Biochemist: What stands out at this site is Trp122, a large aromatic side chain at the very end of the target chain shown, with Trp35 not far off in a loop. The target is a bacterial peroxiredoxin, one of a family of enzymes that break down peroxides. The binder is an 87-residue miniprotein.

Target sequence: MGKPANSLFINLISAAPENTGKALRAGRKFLGAGWQVTLSINVEAVRILDPGIGNQLCPVAGKPVADLLRAFQAEGGQVLVGAECLKLAGLGPEHLFTDMRIAKFPLIEEALSVPGVVTLTW

Starting binder sequence: GRPVYFLIVRRGGHSEAYRLDVDEDDDDAEEEIARIQRDAYRDSDAYAFGRADDPDSPAFREAVRILADLFGDFDDDDFDDFFRFRR

In silico complex, binder last:
């Protein structure tokens, strides 16, 4: 039993409901298949952490994007958030969900250095 | 082998998958990748831009299968055909 689980890294950079909905559905599908999944929320995507945006209905899923994100975490997904992007969007640490981490370069490098990692960008 | 970059788009109610001819070692690779992402975002209903270290790995093949199932529009054999190099 020495082989590690397959690993997916999702770089979410758009706050558009279509992109966020598709990315989270993909992440949850991979989690259900036994993959480790890391979701990096960067650039414009950090805006989904604003309740005014994240609580809006995602047409792709028929649910708020924030609910999809909570389900992703409950299913074992790891979430990293870009600190500079968060600040530029006028958001702060109080907008992070429980267990979200600030994306520091060593954490990103570690995730991307996993052998066989597959990355997706939305 | 060198990493593979790929793009999955939805156009006209169908999903299409493209293997991209991108060499990470080219001086303009980062700019070309950014341009492809912008064009895909502008021109499609949905997309996934991806990278895998080893296109021959079981992990990559499983990832492709999961994505094909998620998007639901591919013929049974289309995904293998779509990942042939387009040069």

Structural biologist: One caution first: the structures and the outcomes alike are computed by a model, not measured, so whether any of these designs really binds is unknown. In the starting model, binder strand 3 pairs with the target strand around Thr119 and Thr121, while binder helix 2 lies over Phe30, Trp35 and a basic patch of Lys22, Arg25 and Lys29.

Biochemist: The first step changes two residues on helix 2, Glu62→Val + Ile66→Val. Does the pair render the binder less effective at binding the target?

Structural biologist: Yes, much less effective, by prediction, so the starting design stands. Glu62 had hydrogen-bonded to the target's Asn6 and Trp35, and Ile66 had rested against Lys29, Phe30 and Trp35. The variant's placement is too uncertain to read new contacts. Valine cannot hydrogen-bond through its side chain, which may be part of the problem, but the two changes can't be separated.

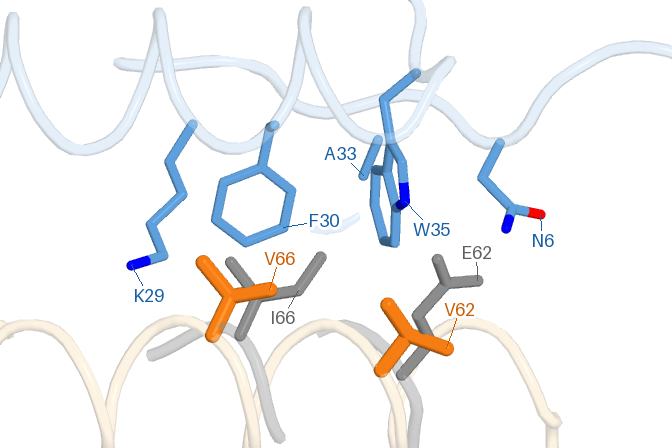
Close-up of Glu62→Val and Ile66→Val, with old side chains in gray, new ones in orange and the target's Asn6, Lys29, Phe30, Ala33 and Trp35 in blue. In every panel, a dashed line is a polar contact in that particular model; the description keeps to bonds found in a majority of the models.

Biochemist: Next, Ala48→Thr on strand 3 + Glu62→Gln on helix 2. Tell me whether this variant gains or loses affinity for the target.

Structural biologist: It gains affinity, and by a large predicted margin, so both substitutions are carried forward. Ala48 had only touched Trp122; Thr48 keeps that contact and its side chain adds a hydrogen bond to the backbone of Thr121. Gln62 still hydrogen-bonds to Trp35 and lies against it, though the bond to Asn6 is gone. Threonine's hydroxyl plausibly helps, since alanine has nothing to offer there, but the credit is shared.

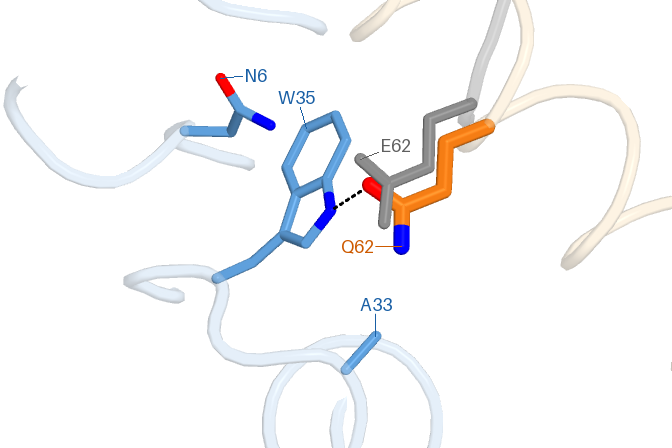
Close-up of Glu62→Gln, with the target's Asn6, Ala33 and Trp35.

Biochemist: From there, Thr48→Tyr + Asp53→Leu, the second in a loop. Is the predicted binding of the binder to the target lower or higher afterwards?

Structural biologist: Much lower, so the best design so far keeps Thr48 and Asp53. Tyr48 still covers Trp122 but loses the hydrogen bond to Thr121. Leu53 keeps its backbone pairing with Val117 and shifts its side chain contact from Gly116 to Val117. Elsewhere, Asp69 loses its salt bridge with the target's Lys29. The lost polar contacts probably matter, though neither substitution can be blamed alone.

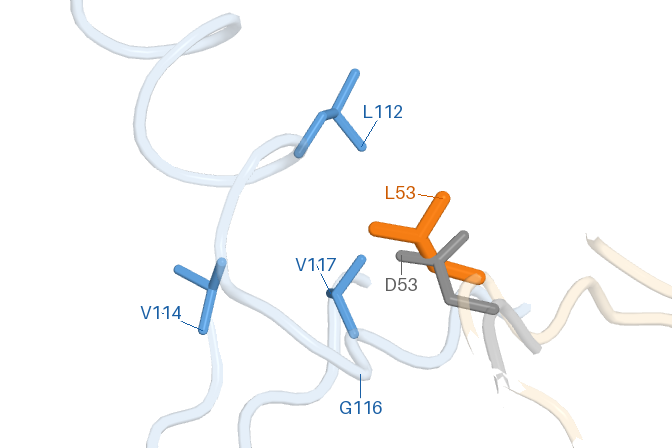
Close-up of Asp53→Leu, with the target's Leu112, Val114, Gly116 and Val117.

Biochemist: Now two hydrophobic swaps, Phe6→Leu on strand 1 + Leu70→Phe on helix 2. Does this render the binder less effective?

Structural biologist: Yes, far less effective in the prediction, and neither is kept. Phe6 had sat against the target's Leu120, and Leu70 against Arg25, Ala26 and Lys29. The model can't settle on a placement for the variant, so the contacts don't say which swap does the harm. One possibility is that leucine, lacking the ring, covers Leu120 less well.

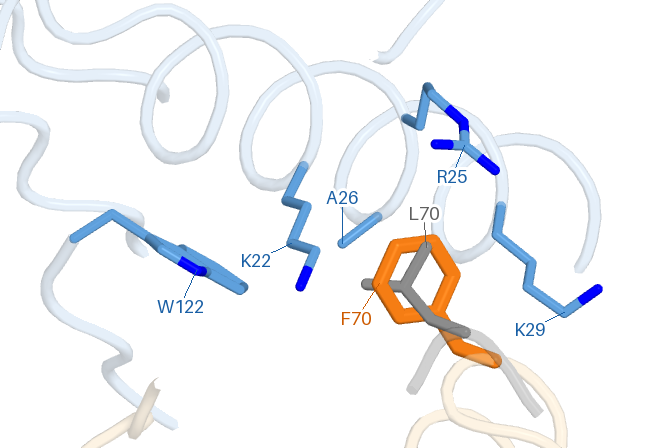
Close-up of Leu70→Phe, with the target's Lys22, Arg25, Ala26, Lys29 and Trp122.

Biochemist: On strand 3, consider Phe49→Arg + Gly50→Ser. Does the variant gain or lose affinity?

Structural biologist: It loses a great deal of predicted affinity, and the best design so far is unchanged. Phe49 had paired with Thr121, backbone to backbone, and Gly50 had only brushed Thr119 and Leu120. Again the placement is too unsure to interpret. Serine puts a side chain where glycine had none, which may crowd the strand, but the arginine could equally be at fault.

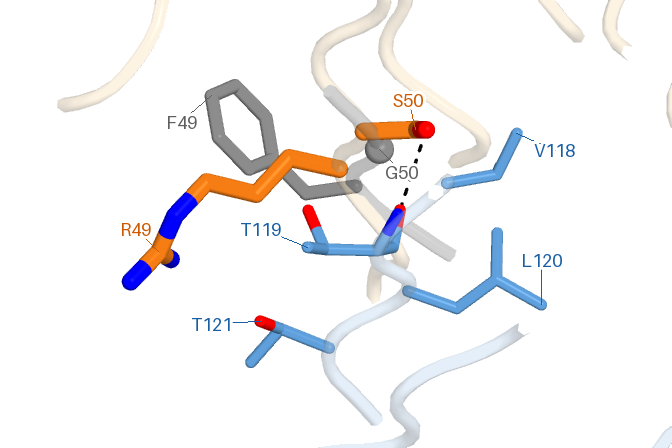
Close-up of Phe49→Arg and Gly50→Ser, with the target's Val118, Thr119, Leu120 and Thr121.

Biochemist: One residue further on, Arg51→Asp by itself. Is predicted binding lower or higher?

Structural biologist: Much lower, so Arg51 remains. It pairs with the target's Thr119 through its backbone, and the model finds no reliable placement once aspartate is there. The substitution reverses the charge, but Arg51's side chain has no recorded target contact, so the contacts leave the size of the drop unexplained.

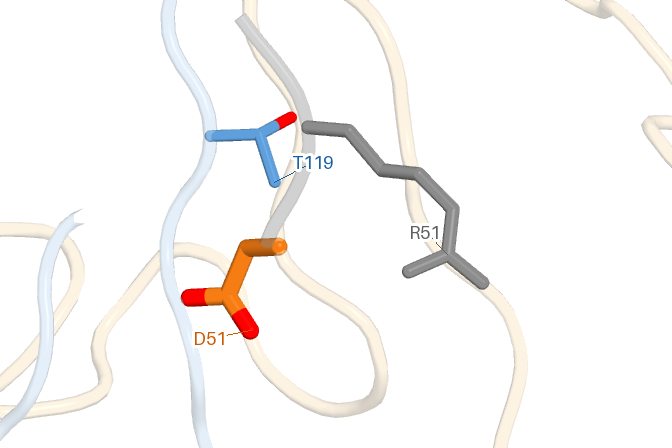
Close-up of Arg51→Asp, with the variant laid onto the earlier design's pose and the target's Thr119 shown.

Biochemist: Back to position 49, with Phe49→Gln alone. Does it render the binder less effective?

Structural biologist: No; it is predicted to be about equally effective, and with no gain Phe49 stays. Gln49 keeps the backbone pairing with Thr121, while Asp53 loses its touch on Gly116. The likely reason is that this contact belongs to the backbone, which both residues supply.

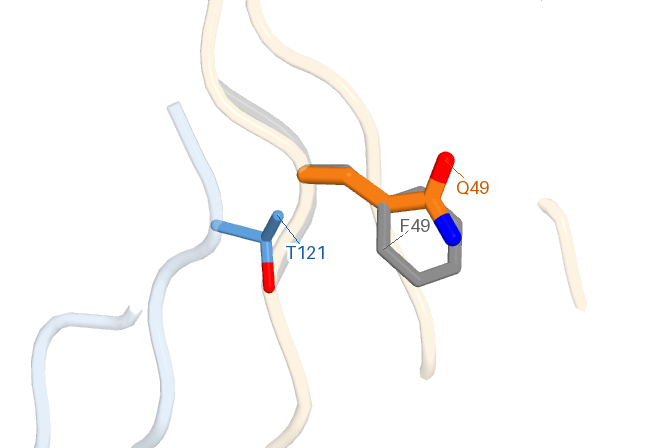
Close-up of Phe49→Gln, with the target's Thr121.

Biochemist: Then Arg10→Ala on strand 1 + Arg51→Lys on strand 3. Gain or loss of affinity?

Structural biologist: A loss, plain but not drastic in the prediction, so both arginines stay. Position 10 has no steady target contact before or after, and Lys51 keeps the backbone pairing with Thr119. Asp53 leaves Gly116, but it did so in the previous step at no cost. The contacts don't explain this result.

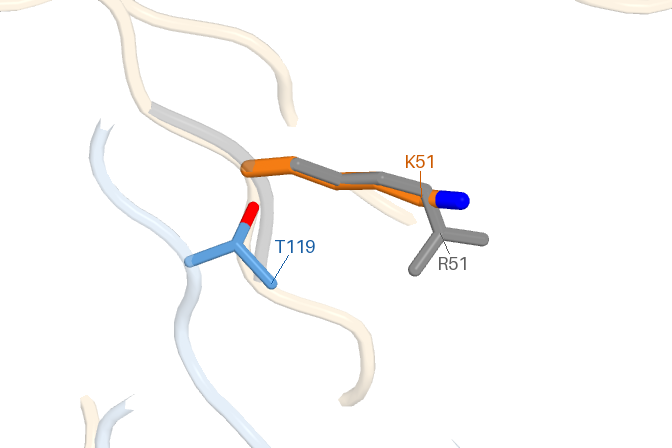
Close-up of Arg51→Lys, with the target's Thr119.

Biochemist: Helix 2 again, with Ala59→Leu. Is binding expected to be lower or higher?

Structural biologist: Lower, and Ala59 is retained. The alanine touches both Asn6 and Trp35; Leu59 keeps Asn6 but loses Trp35. Gln62 and Asp53 gain hydrogen bonds, to Asn6 and to the backbone of Gly116, yet these don't make up the difference. The bulkier leucine probably fits less well beside Trp35.

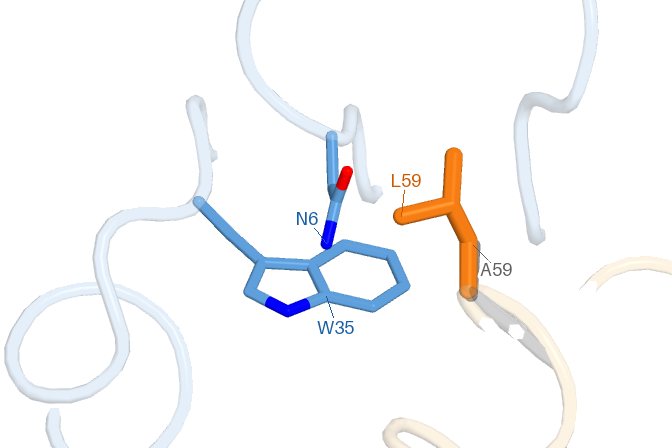
Close-up of Ala59→Leu, with the target's Asn6 and Trp35.

Biochemist: Further along the helix, Ala63→Met + Asp69→Thr. Does the pair make the binder less effective?

Structural biologist: Yes, far less effective, according to the model, so neither goes forward. Met63 keeps Ala63's contacts with Phe30 and Trp35 and adds Val118. Thr69, however, only grazes Lys29, where Asp69 had formed a salt bridge. Thr48 also loses its hydrogen bond to Thr121. Threonine has no charge to offer a lysine, a likely part of the loss, though methionine isn't cleared.

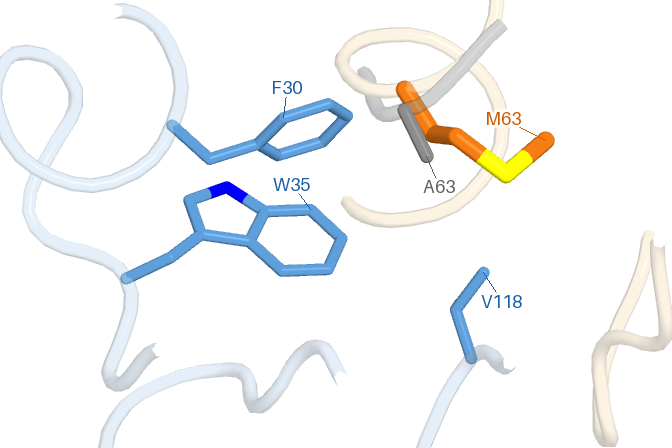
Close-up of Ala63→Met, with the target's Phe30, Trp35 and Val118.

Biochemist: On strand 3, Phe49→Gly + Arg51→Lys. Does this variant gain or lose affinity?

Structural biologist: It loses much of its predicted affinity, and the best design so far stands. Both backbone pairings survive, position 49 with Thr121 and position 51 with Thr119. What goes is Asp53's contact with Gly116 and Phe71's with Lys22. Those small changes don't account for so large a drop.

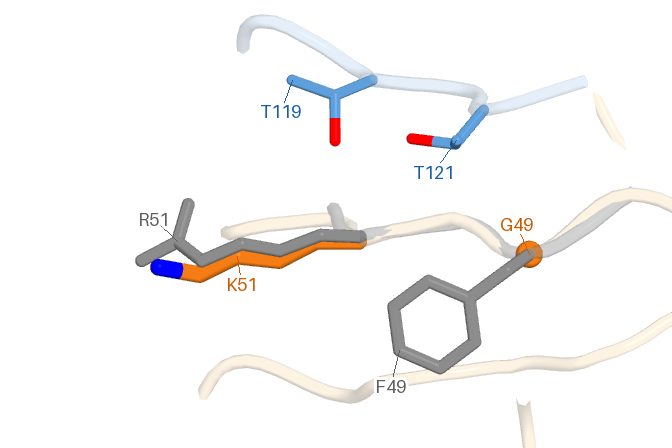
Close-up of Phe49→Gly and Arg51→Lys, with the target's Thr119 and Thr121.

Biochemist: Now a single change at the basic patch, Leu70→Glu on helix 2. Is predicted binding lower or higher?

Structural biologist: Higher, a plain gain, so Glu70 joins the best design so far. Leu70 had lain against Arg25, Ala26 and Lys29. Glu70 forms salt bridges with Lys22, Arg25 and Lys29, and its backbone hydrogen-bonds to Lys22. Arg10 also picks up a salt bridge with the target's Glu18. A negative charge among three positive ones is the probable reason, and here the substitution stands alone.

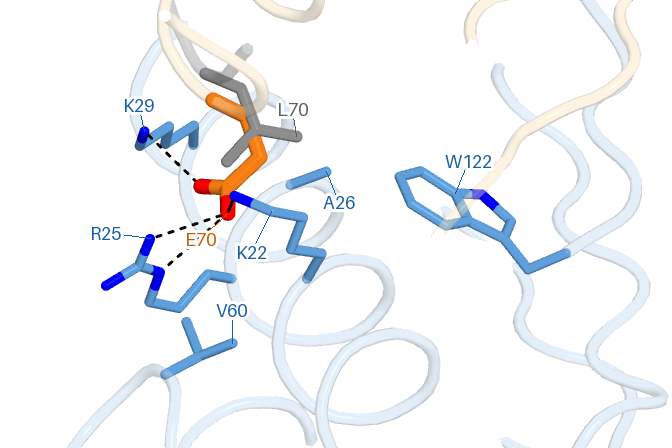
Close-up of Leu70→Glu, with the target's Lys22, Arg25, Ala26, Lys29, Val60 and Trp122.

Biochemist: On helix 1, Tyr41→Arg. Does it render the binder less effective?

Structural biologist: No; the prediction is essentially level, and Tyr41 is kept. The tyrosine rests on the target's Ser14, while Arg41 has only slight contact with Ile13 and Ser14. This edge of the interface seems to contribute little through its side chain.

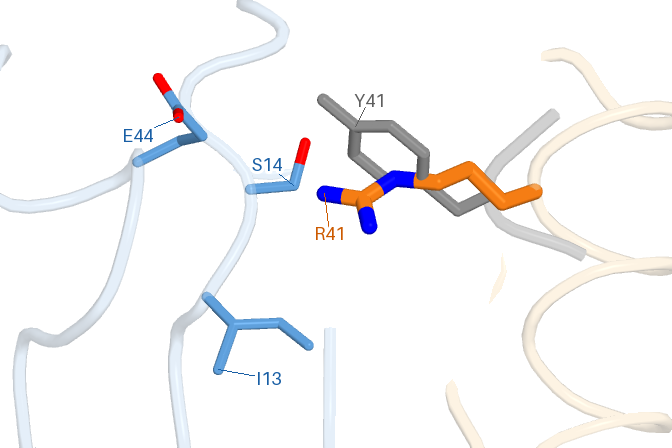
Close-up of Tyr41→Arg, with the target's Ile13, Ser14 and Glu44.

Biochemist: Then Phe49→Tyr on strand 3 + Leu67→Val on helix 2. Gain or loss?

Structural biologist: A loss of predicted affinity, so neither is adopted. Tyr49 keeps the backbone pairing with Thr121 and now touches its side chain too. Val67 still reaches Phe30 and Leu120, but Tyr47 comes away from Trp122, and Gln37 and Tyr41 lose their contacts. The smaller valine may fill the hydrophobic space less well, though the pairing leaves that open.

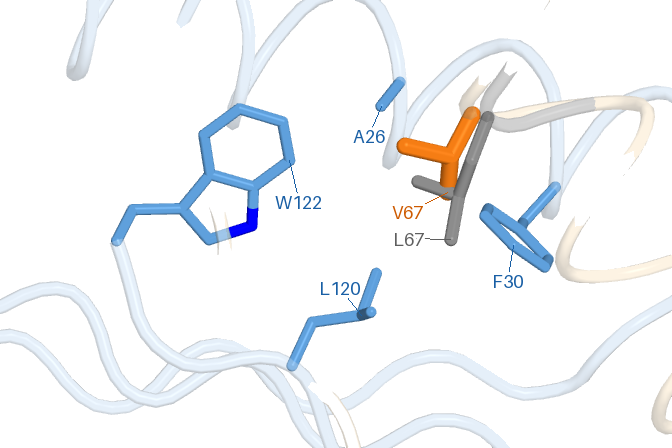
Close-up of Leu67→Val, with the target's Ala26, Phe30, Leu120 and Trp122.

Biochemist: Helix 1 once more, with Gln37→Glu. Is binding expected to be lower or higher?

Structural biologist: Lower, so Gln37 stays. It sits against the target's Thr121, and Glu37 makes only glancing contact there. A charged group is probably less at ease than a neutral amide in that spot, where no basic partner is recorded.

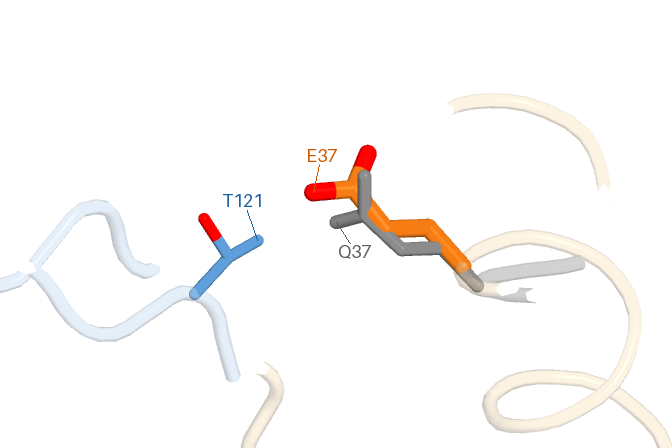
Close-up of Gln37→Glu, with the target's Thr121.

Biochemist: And at the start of strand 3, Asp45→Met + Ala46→Val. Does the pair make the binder less effective?

Structural biologist: Yes, far less effective by prediction, and both are dropped. Asp45 lies near the target's Glu18, a like charge, so removing it might have been expected to help; Met45 finds no steady contact. Val46 gives up Glu18 and Lys22 for a faint touch on Asn19. The bulkier valine may not fit as alanine does, but the two changes can't be told apart.

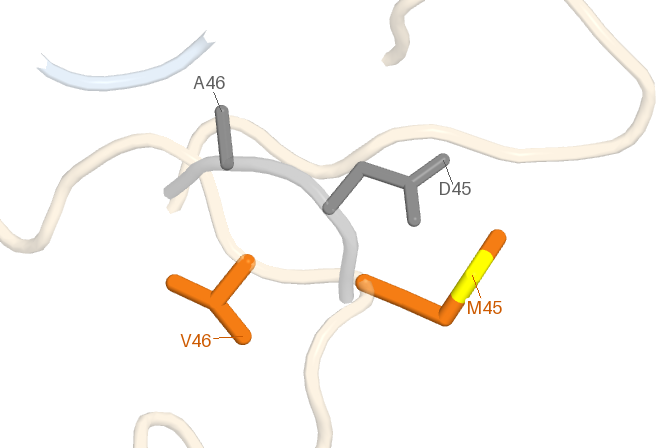
Close-up of Asp45→Met and Ala46→Val, with the old binder laid onto the new pose and no target residue close enough to be drawn.

Biochemist: So which design ends up on top?

Structural biologist: The one with Ala48→Thr, Glu62→Gln and Leu70→Glu, predicted to be far better than the start, with a confidently modelled interface.

Final binder sequence: GRPVYFLIVRRGGHSEAYRLDVDEDDDDAEEEIARIQRDAYRDSDAYTFGRADDPDSPAFRQAVRILADEFGDFDDDDFDDFFRFRR

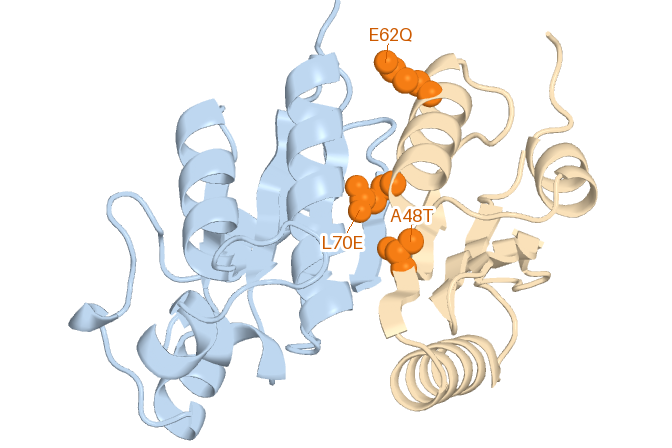
The whole final complex, with the target in pale blue, the binder in pale orange and the side chains that differ from the start as orange spheres.

Biochemist: What, then, does this target want from a binder?

Structural biologist: The predictions favor three things. First, a strand that pairs with Thr119 and Thr121 through positions 49 and 51. Glutamine does as well as phenylalanine at 49, while aspartate at 51 is to be avoided. Threonine at 48 looks useful for reaching both Trp122 and the backbone of Thr121, though it arrived together with Gln62.

Second, a helix whose side chains suit Phe30 and Trp35: small alanine at 59, a hydrogen-bonding glutamine at 62, and hydrophobic residues at 63, 66 and 67. Leucine at 59 is disfavored; the evidence at the other positions comes from paired changes, so it is softer.

Third, acids facing the basic patch. Glutamate at 70 has the clearest support, since it was tested alone, and aspartate at 69 probably helps by pairing with Lys29. Around the edges, keep a neutral glutamine at 37, and expect position 41 to be tolerant. Phe6 against Leu120 and Ala46 near Glu18 and Lys22 are best left alone, with the caveat that their replacements were only tried in company.